# Mutating a nanobody against a protein adenylyltransferase

The target is a protein adenylyltransferase, or possibly one domain of it. Its site combines a largely hydrophobic helical face with a neighbouring strand and several charged loop residues.

Target sequence: MAAEELIKKLKGLKAELQTEYKVKKIGIFGSFVKGEQKKTSDIDVLVEFEEDADLFSLIGLSDFLKTKLKREVDVVPERALRKELRASILRDVVYV

Starting nanobody: EVQLVESGGGVVQPGGSLRLSCAASGFTSRNYIDYWYRQAAGIERELIAAIDSPDITNYVDSVKGRFTISRDNSENTMYLQMNSLRAEDTGLYYCARIYSGGDSEYYVSLNRHSWGQGTLVTVSS

Modelled complex:
Amino acid sequence: MAAEELIKKLKGLKAELQTEYKVKKIGIFGSFVKGEQKKTSDIDVLVEFEEDADLFSLIGLSDFLKTKLKREVDVVPERALRKELRASILRDVVYV
Amino acid sequence: EVQLVESGGGVVQPGGSLRLSCAASGFTSRNYIDYWYRQAAGIERELIAAIDSPDITNYVDSVKGRFTISRDNSENTMYLQMNSLRAEDTGLYYCARIYSGGDSEYYVSLNRHSWGQGTLVTVSS
């Protein structure tokens, strides 16, 4: 799956992401953005949640995206990025 | 790979209590979230309780004050204490864990899910 196809699929889910999972912003990063993805590569998504999001928001979103995209999805809250890696990931991220 | 096995389901009268257990085995990181969901016949599954640490738990409104999720990390086991059970609590109860697979060199993330086989809870007079 190419990055452009992934972005299109995520755009199609945007309303559900916002209303059901309290997603404020979502982007892709990692191997899919770099063009290094393999058939078994996880999809790395960076998520900014609304302030009232909770554990259910994270768990539910992860399950929802895995179901819709039919592969493992790594849901990474922006707040959870390692400090030393934040700049490089944010430079590469492609927001939907 | 983490394997999860639920136990403790059964038949109980309304107002009764059950304690579900979920034993984990296999390798896991120290960063993980444990949760329970349930599924009644003809209904989509429902997340009901989640725990990150003793101080960070979440519950769906229908079980708040009645259900308590907890962990014993020394036994690699999580629990769901269910009190004041009602007929609408009937269903299959699944434990689950989201954890790190350890394959990213740039960050530590929760990118693997494991689920158990389910344990049946029936609340009936």
């Amino acid at each position: 799956m190419a990055a452009e196809e992934l972005i299109k699929k995520l755009k199609g889910l945007k309303a559900e992401l916002q209303t059901e999972y309290k997603v404020k912003k979502i982007g892709i990063f990692g191997s899919f953005v770099k063009g290094e993805q393999k058939k078994t590569s996880d999809i790395d998504v960076l998520v900014e949640f609304e302030e009232d999001a909770d554990l259910f928001s994270l768990i539910g979103l992860s399950d929802f995206l895995k179901t819709k995209l039919k592969r493992e999805v790594d849901v990474v809250p922006e707040r959870a990025l390692r400090k030393e890696l934040r700049a490089s990931i944010l430079r590469d991220v492609v927001y939907v | 790979e983490v394997q999860l096995v639920e136990s403790g389901g059964g038949v109980v009268q309304p107002g009764g209590s059950l304690r579900l257990s979920c034993a984990a085995s296999g390798f896991t990181s120290r960063n993980y979230i444990d949760y329970w969901y349930r599924q009644a016949a003809g209904i989509e599954r429902e997340l009901i309780a989640a725990i990150d640490s003793p101080d960070i738990t979440n519950y769906v409104d229908s079980v708040k004050g009645r259900f308590t999720i907890s962990r014993d990390n020394s036994e690699n086991t999580m629990y769901l204490q269910m009190n004041s059970l009602r007929a609408e609590d009937t269903g299959l109860y699944y434990c689950a864990r989201i954890y790190s697979g350890g394959d990213s060199e740039y960050y530590v993330s929760l990118n693997r899910h494991s689920w158990g086989q389910g344990t049946l809870v029936t609340v009936s007079s």

All structures and effects on binding described here are computed, not measured. Each mutant is built on the best design so far, the working design, and compared with it. Numbering runs sequentially along each chain, and residues belong to the nanobody unless labelled as the target's.

## Mutant 1

Q: What does A50→L do in CDR2?

A: It is expected to reduce affinity sharply. A50 rests against target L55 and F56, and with leucine no reliable complex is predicted. The larger side chain probably has no room against this helix.

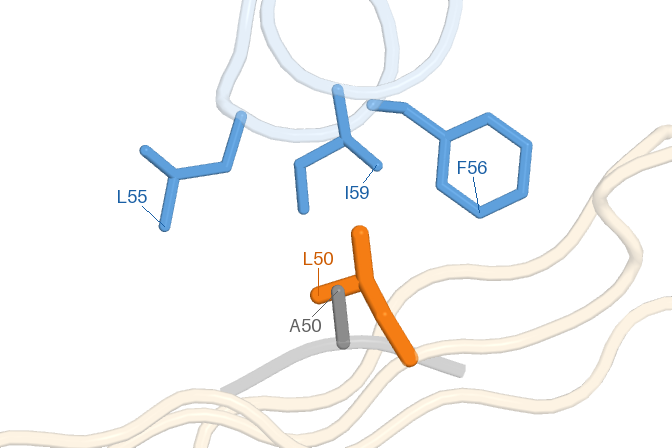
A50→L near target L55, F56 and I59, with the old side chain gray, the new one orange and target residues blue. Only one of the repeated predictions is pictured each time, with dashes for its possible hydrogen bonds; some don't hold up in repeat predictions, and the text doesn't count them.

## Mutant 2

Q: How does V108→Q in CDR3 fare?

A: Predicted affinity is about the same. Valine grazes target R82, and glutamine only brushes target A80 and R82. V108 stays.

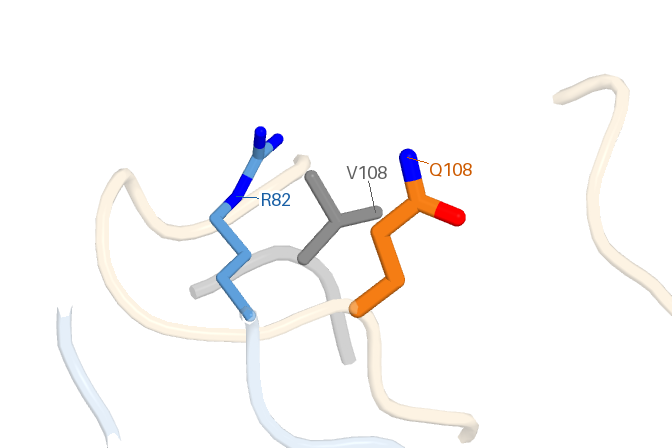
V108→Q beside target R82.

## Mutant 3

Q: What follows from I33→Y + Y59→A, in CDR1 and CDR2?

A: The mutant is inferior by the score. I33 lay against target I59, while Y59 only skimmed target F56. The mutant cannot be placed with confidence. Crowding by Y33 is plausible, but neither mutation is tested alone.

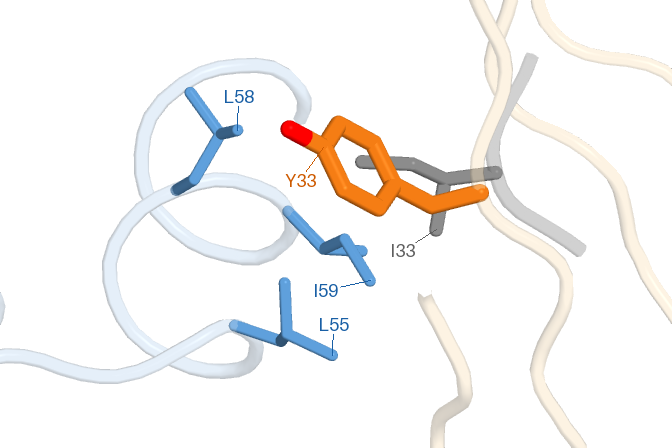
I33→Y with target L55, L58 and I59.

## Mutant 4

Q: What is the effect of L110→F in CDR3?

A: It is expected to enhance affinity and enters the working design. Leucine had no lasting contact, whereas phenylalanine packs against target L58 and forms a backbone-to-backbone hydrogen bond with target V75. Y107 also gains contact with target I89. The ring may anchor the loop on the helix, aligning its backbone with the strand.

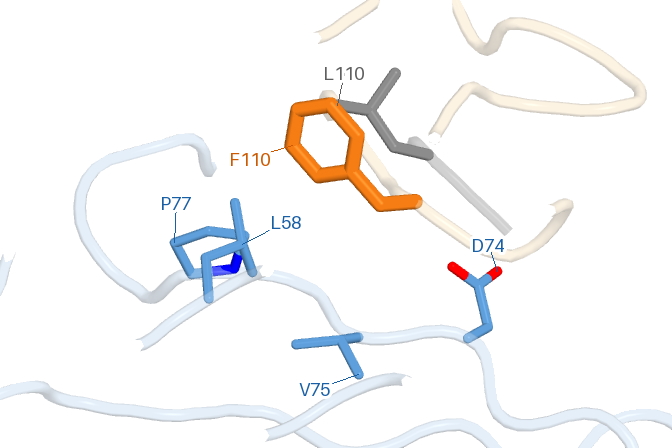
L110→F with target L58, D74, V75 and P77.

## Mutant 5

Q: How does I98→L + S109→G, both in CDR3, compare?

A: This pair is superior by the score and is carried forward. L98 keeps the contact with target I59 and also reaches target S62. G109 bonds to target D74 through its backbone, replacing serine's hydrogen bond, and the F110 backbone gains a bond there too, although Y107 leaves target V76. Better helix packing, a more pliable loop, or both could be responsible.

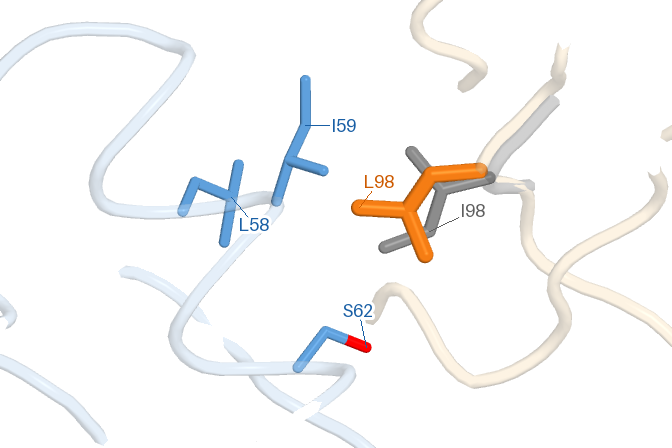
I98→L with target L58, I59 and S62.

## Mutant 6

Q: What happens with E105→V in CDR3?

A: Little changes by the score, so E105 stays. Valine removes a negative charge near target D44 and lightly touches target R82. The apparent repulsion probably costs little.

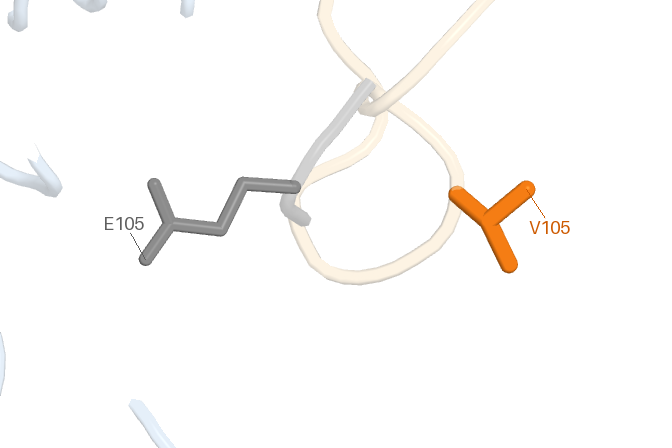
E105→V, with the old binder laid onto the new pose.

## Mutant 7

Q: How does I56→W in CDR2 affect the design?

A: Expected affinity holds level, and the mutation is not kept. Both side chains lean on target L55, and the larger ring finds no additional partner.

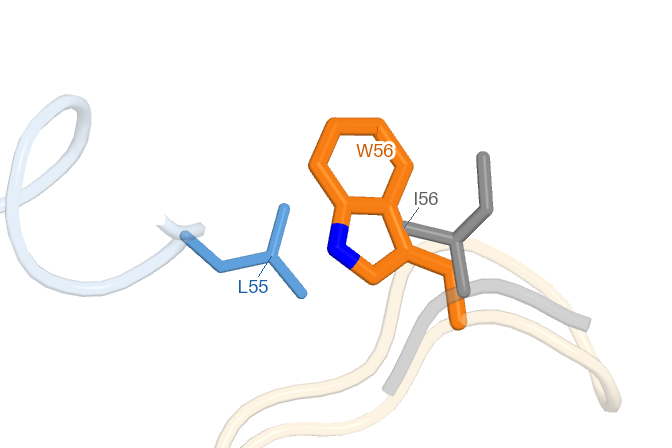
I56→W beside target L55.

## Mutant 8

Q: What comes of A50→P + Y59→D in CDR2?

A: By the score it is far inferior. A50 sat against target L55 and F56, with Y59 grazing the latter, and the mutant yields no trustworthy pose. Proline may distort the backbone at a close contact, though aspartate could also contribute.

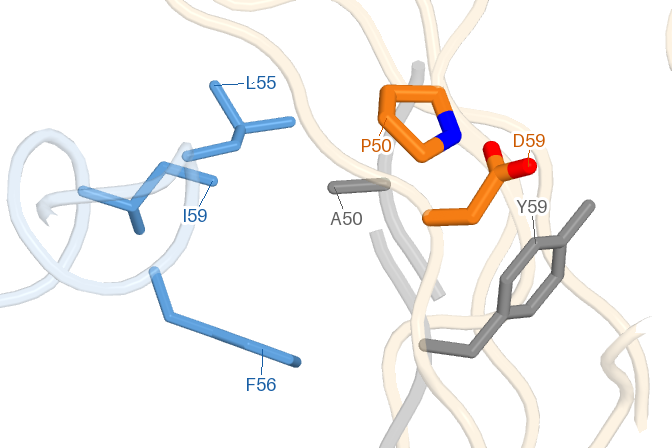
A50→P + Y59→D with target L55, F56 and I59.

## Mutant 9

Q: Where does G109→R + H113→D in CDR3 rank?

A: It is expected to reduce affinity. R109 forms salt bridges with target D42 and D74, and D113 forms one with target K66. However, glycine's backbone bond to target D74 and histidine's hydrogen bond to target S62 disappear, and D113 sits near the like-charged target D63. I33 and L98 also lose some helix packing. These costs seem to outweigh the new ion pairs.

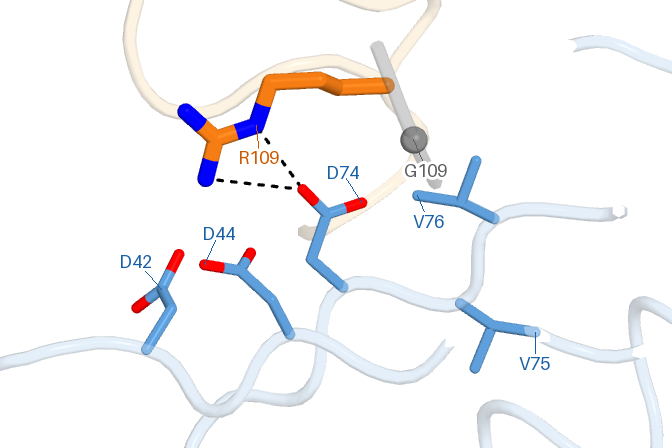
G109→R with target D42, D44, D74, V75 and V76.

## Mutant 10

Q: What does E105→P do in CDR3?

A: The score is essentially unmoved. Proline removes the charge near target D44 and makes a backbone hydrogen bond to target R82, while Y107 regains target V76. These added contacts bring no clear benefit, and E105 remains.

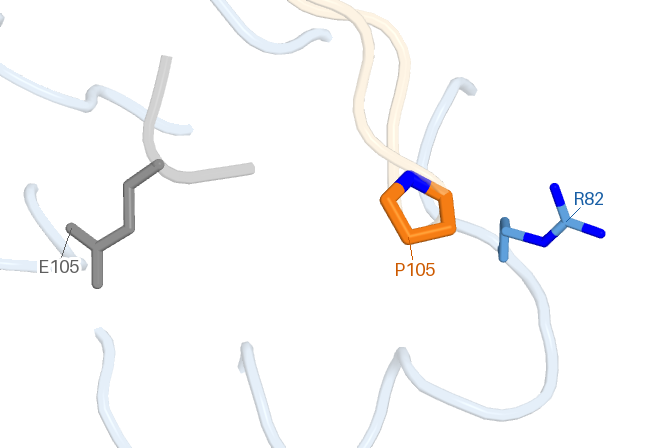
E105→P near target R82, with the old binder laid onto the new pose.

## Mutant 11

Q: How does A50→G + N58→D in CDR2 fare?

A: It roughly ties with the working design, which stands. Glycine loosens contact with target L55 and F56. D58 loses target F56 and brings like charge near target D54, yet preserves the hydrogen bond to the backbone of target L55. That bond may help, but the contacts do not fully explain the tolerance.

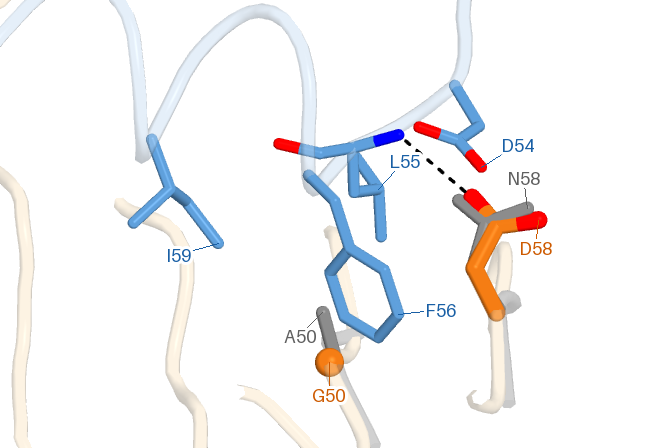
A50→G + N58→D with target D54, L55, F56 and I59.

## Mutant 12

Q: What results from E105→P + R112→T in CDR3?

A: No clear change in affinity is expected, and neither mutation is kept. R112 gives up salt bridges to target D42 and E72, and neither new residue holds a steady contact. H113 trades packing on target D63 for target I59. The bridges may be worth little, as is common for ion pairs exposed to water.

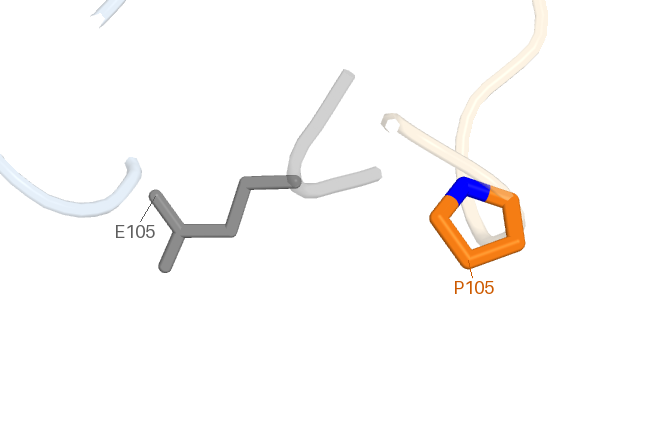
E105→P, with the old binder superimposed on the new pose.

## Mutant 13

Q: What about T57→I in CDR2 + V108→R in CDR3?

A: Together they are expected to enhance affinity, and both join the working design. Valine only skimmed target D74 and V76, whereas arginine packs against target A80 and R82, and Y107 recovers target V76. Position 57 loses its faint contact with target L55. Arginine's reach is a plausible cause, since the shorter glutamine changed little, but its share is not isolated.

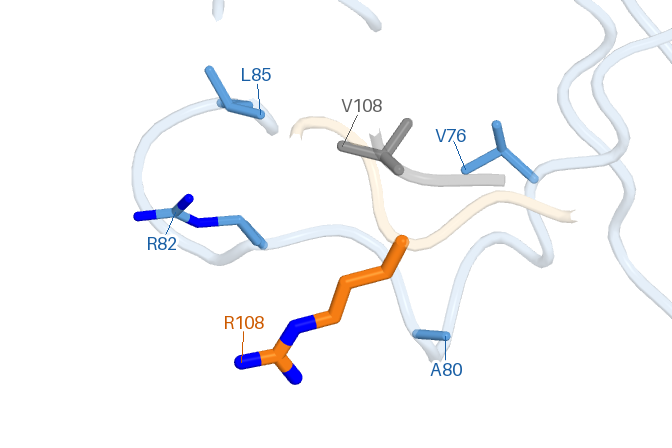
V108→R with target V76, A80, R82 and L85.

## Mutant 14

Q: How does G109→S + F110→Y in CDR3 compare?

A: The score marks it as inferior. Serine hydrogen-bonds to target D74, which glycine now only grazes. Y110 retains packing on target L58 and P77 but loses the backbone bond to target D74, and R108 slips off target R82. Either added hydroxyl could disturb how the loop sits.

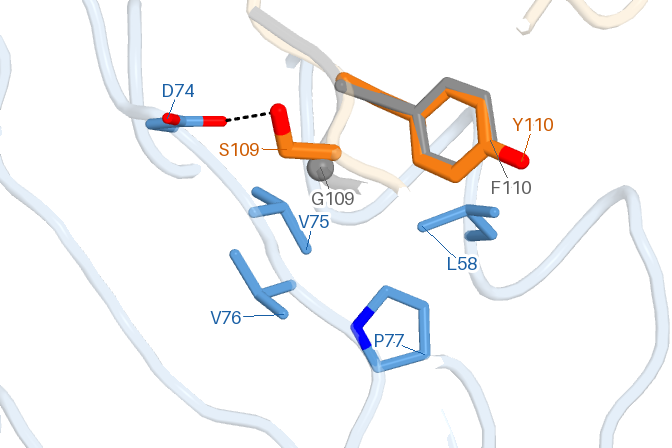
G109→S + F110→Y with target L58, D74, V75, V76 and P77.

## Mutant 15

Q: What follows from Y59→V in CDR2 + Y107→L in CDR3?

A: Superior by the score, this mutant becomes the working design. Position 59 still hardly meets target F56. L107 keeps target F29 and V76 while giving up target L85 and I89, and Y106 gains a hydrogen bond to target E84. The smaller leucine may let the loop settle better, though V59 could contribute.

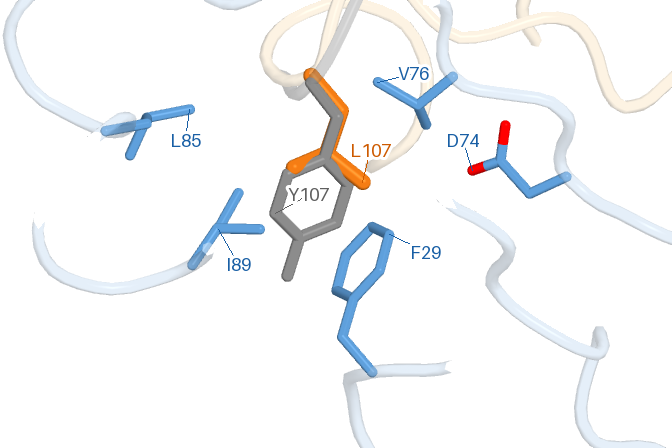
Y107→L with target F29, D74, V76, L85 and I89.

## Mutant 16

Q: What is the effect of S104→N + F110→Y in CDR3?

A: This pair is expected to reduce affinity. N104 still hydrogen-bonds to target D74, and Y110 keeps phenylalanine's contacts, but Y106 loses its packing on target R82 and its bond to target E84. Both mutants carrying Y110 are inferior, which suggests, without proving, that a hydroxyl suits this nonpolar spot poorly.

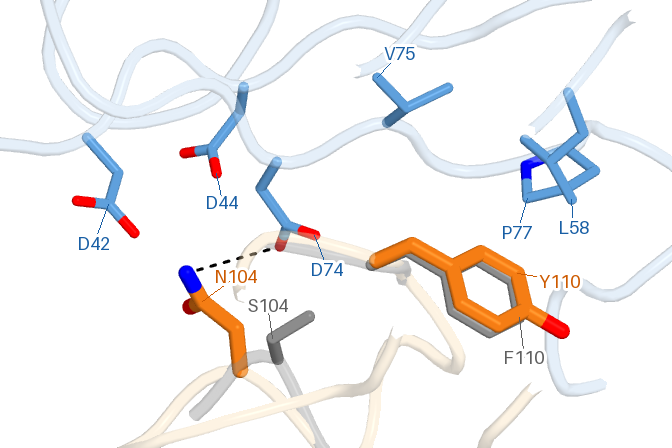
S104→N + F110→Y with target D42, D44, L58, D74, V75 and P77.

## What the predictions favor

Mutant 15 is the best overall and far superior to the start by the score. It carries T57→I + Y59→V + I98→L + Y107→L + V108→R + S109→G + L110→F.

Final nanobody: EVQLVESGGGVVQPGGSLRLSCAASGFTSRNYIDYWYRQAAGIERELIAAIDSPDIINVVDSVKGRFTISRDNSENTMYLQMNSLRAEDTGLYYCARLYSGGDSEYLRGFNRHSWGQGTLVTVSS

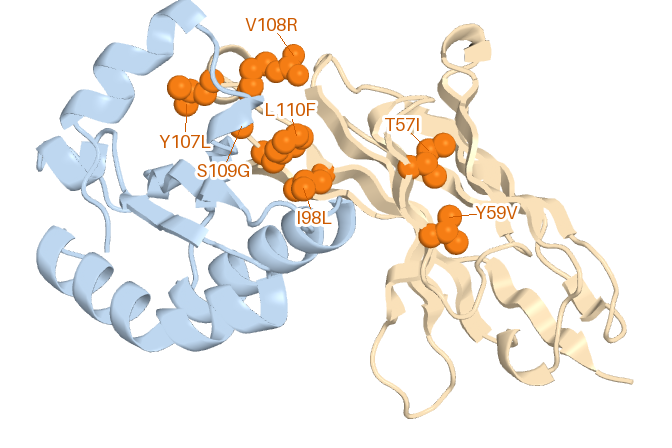
The final complex, with the target pale blue, the binder pale orange and side chains that differ from the start as orange spheres.

Against the helix bearing target L55, F56, L58 and I59, the predictions favor close, largely nonpolar packing from I33, Y35, L47 and L98, with a small residue at position 50. N58 and H113 flank this patch with hydrogen bonds.

Along the target strand, they favor phenylalanine at 110, with backbone bonds to target D74 and V75. The best loop also has glycine at 109, a compact hydrophobic residue at 107, a long side chain at 108 and Y106 reaching target E84. S104 and N111 supply polar partners for target D74 and D42.

Positions 56, 105 and 112 appear tolerant of the mutations tried. The predictions argue against leucine at 50 and, less certainly because they came in pairs, proline at 50, tyrosine at 33 or 110, and new salt bridges gained at the expense of helix packing.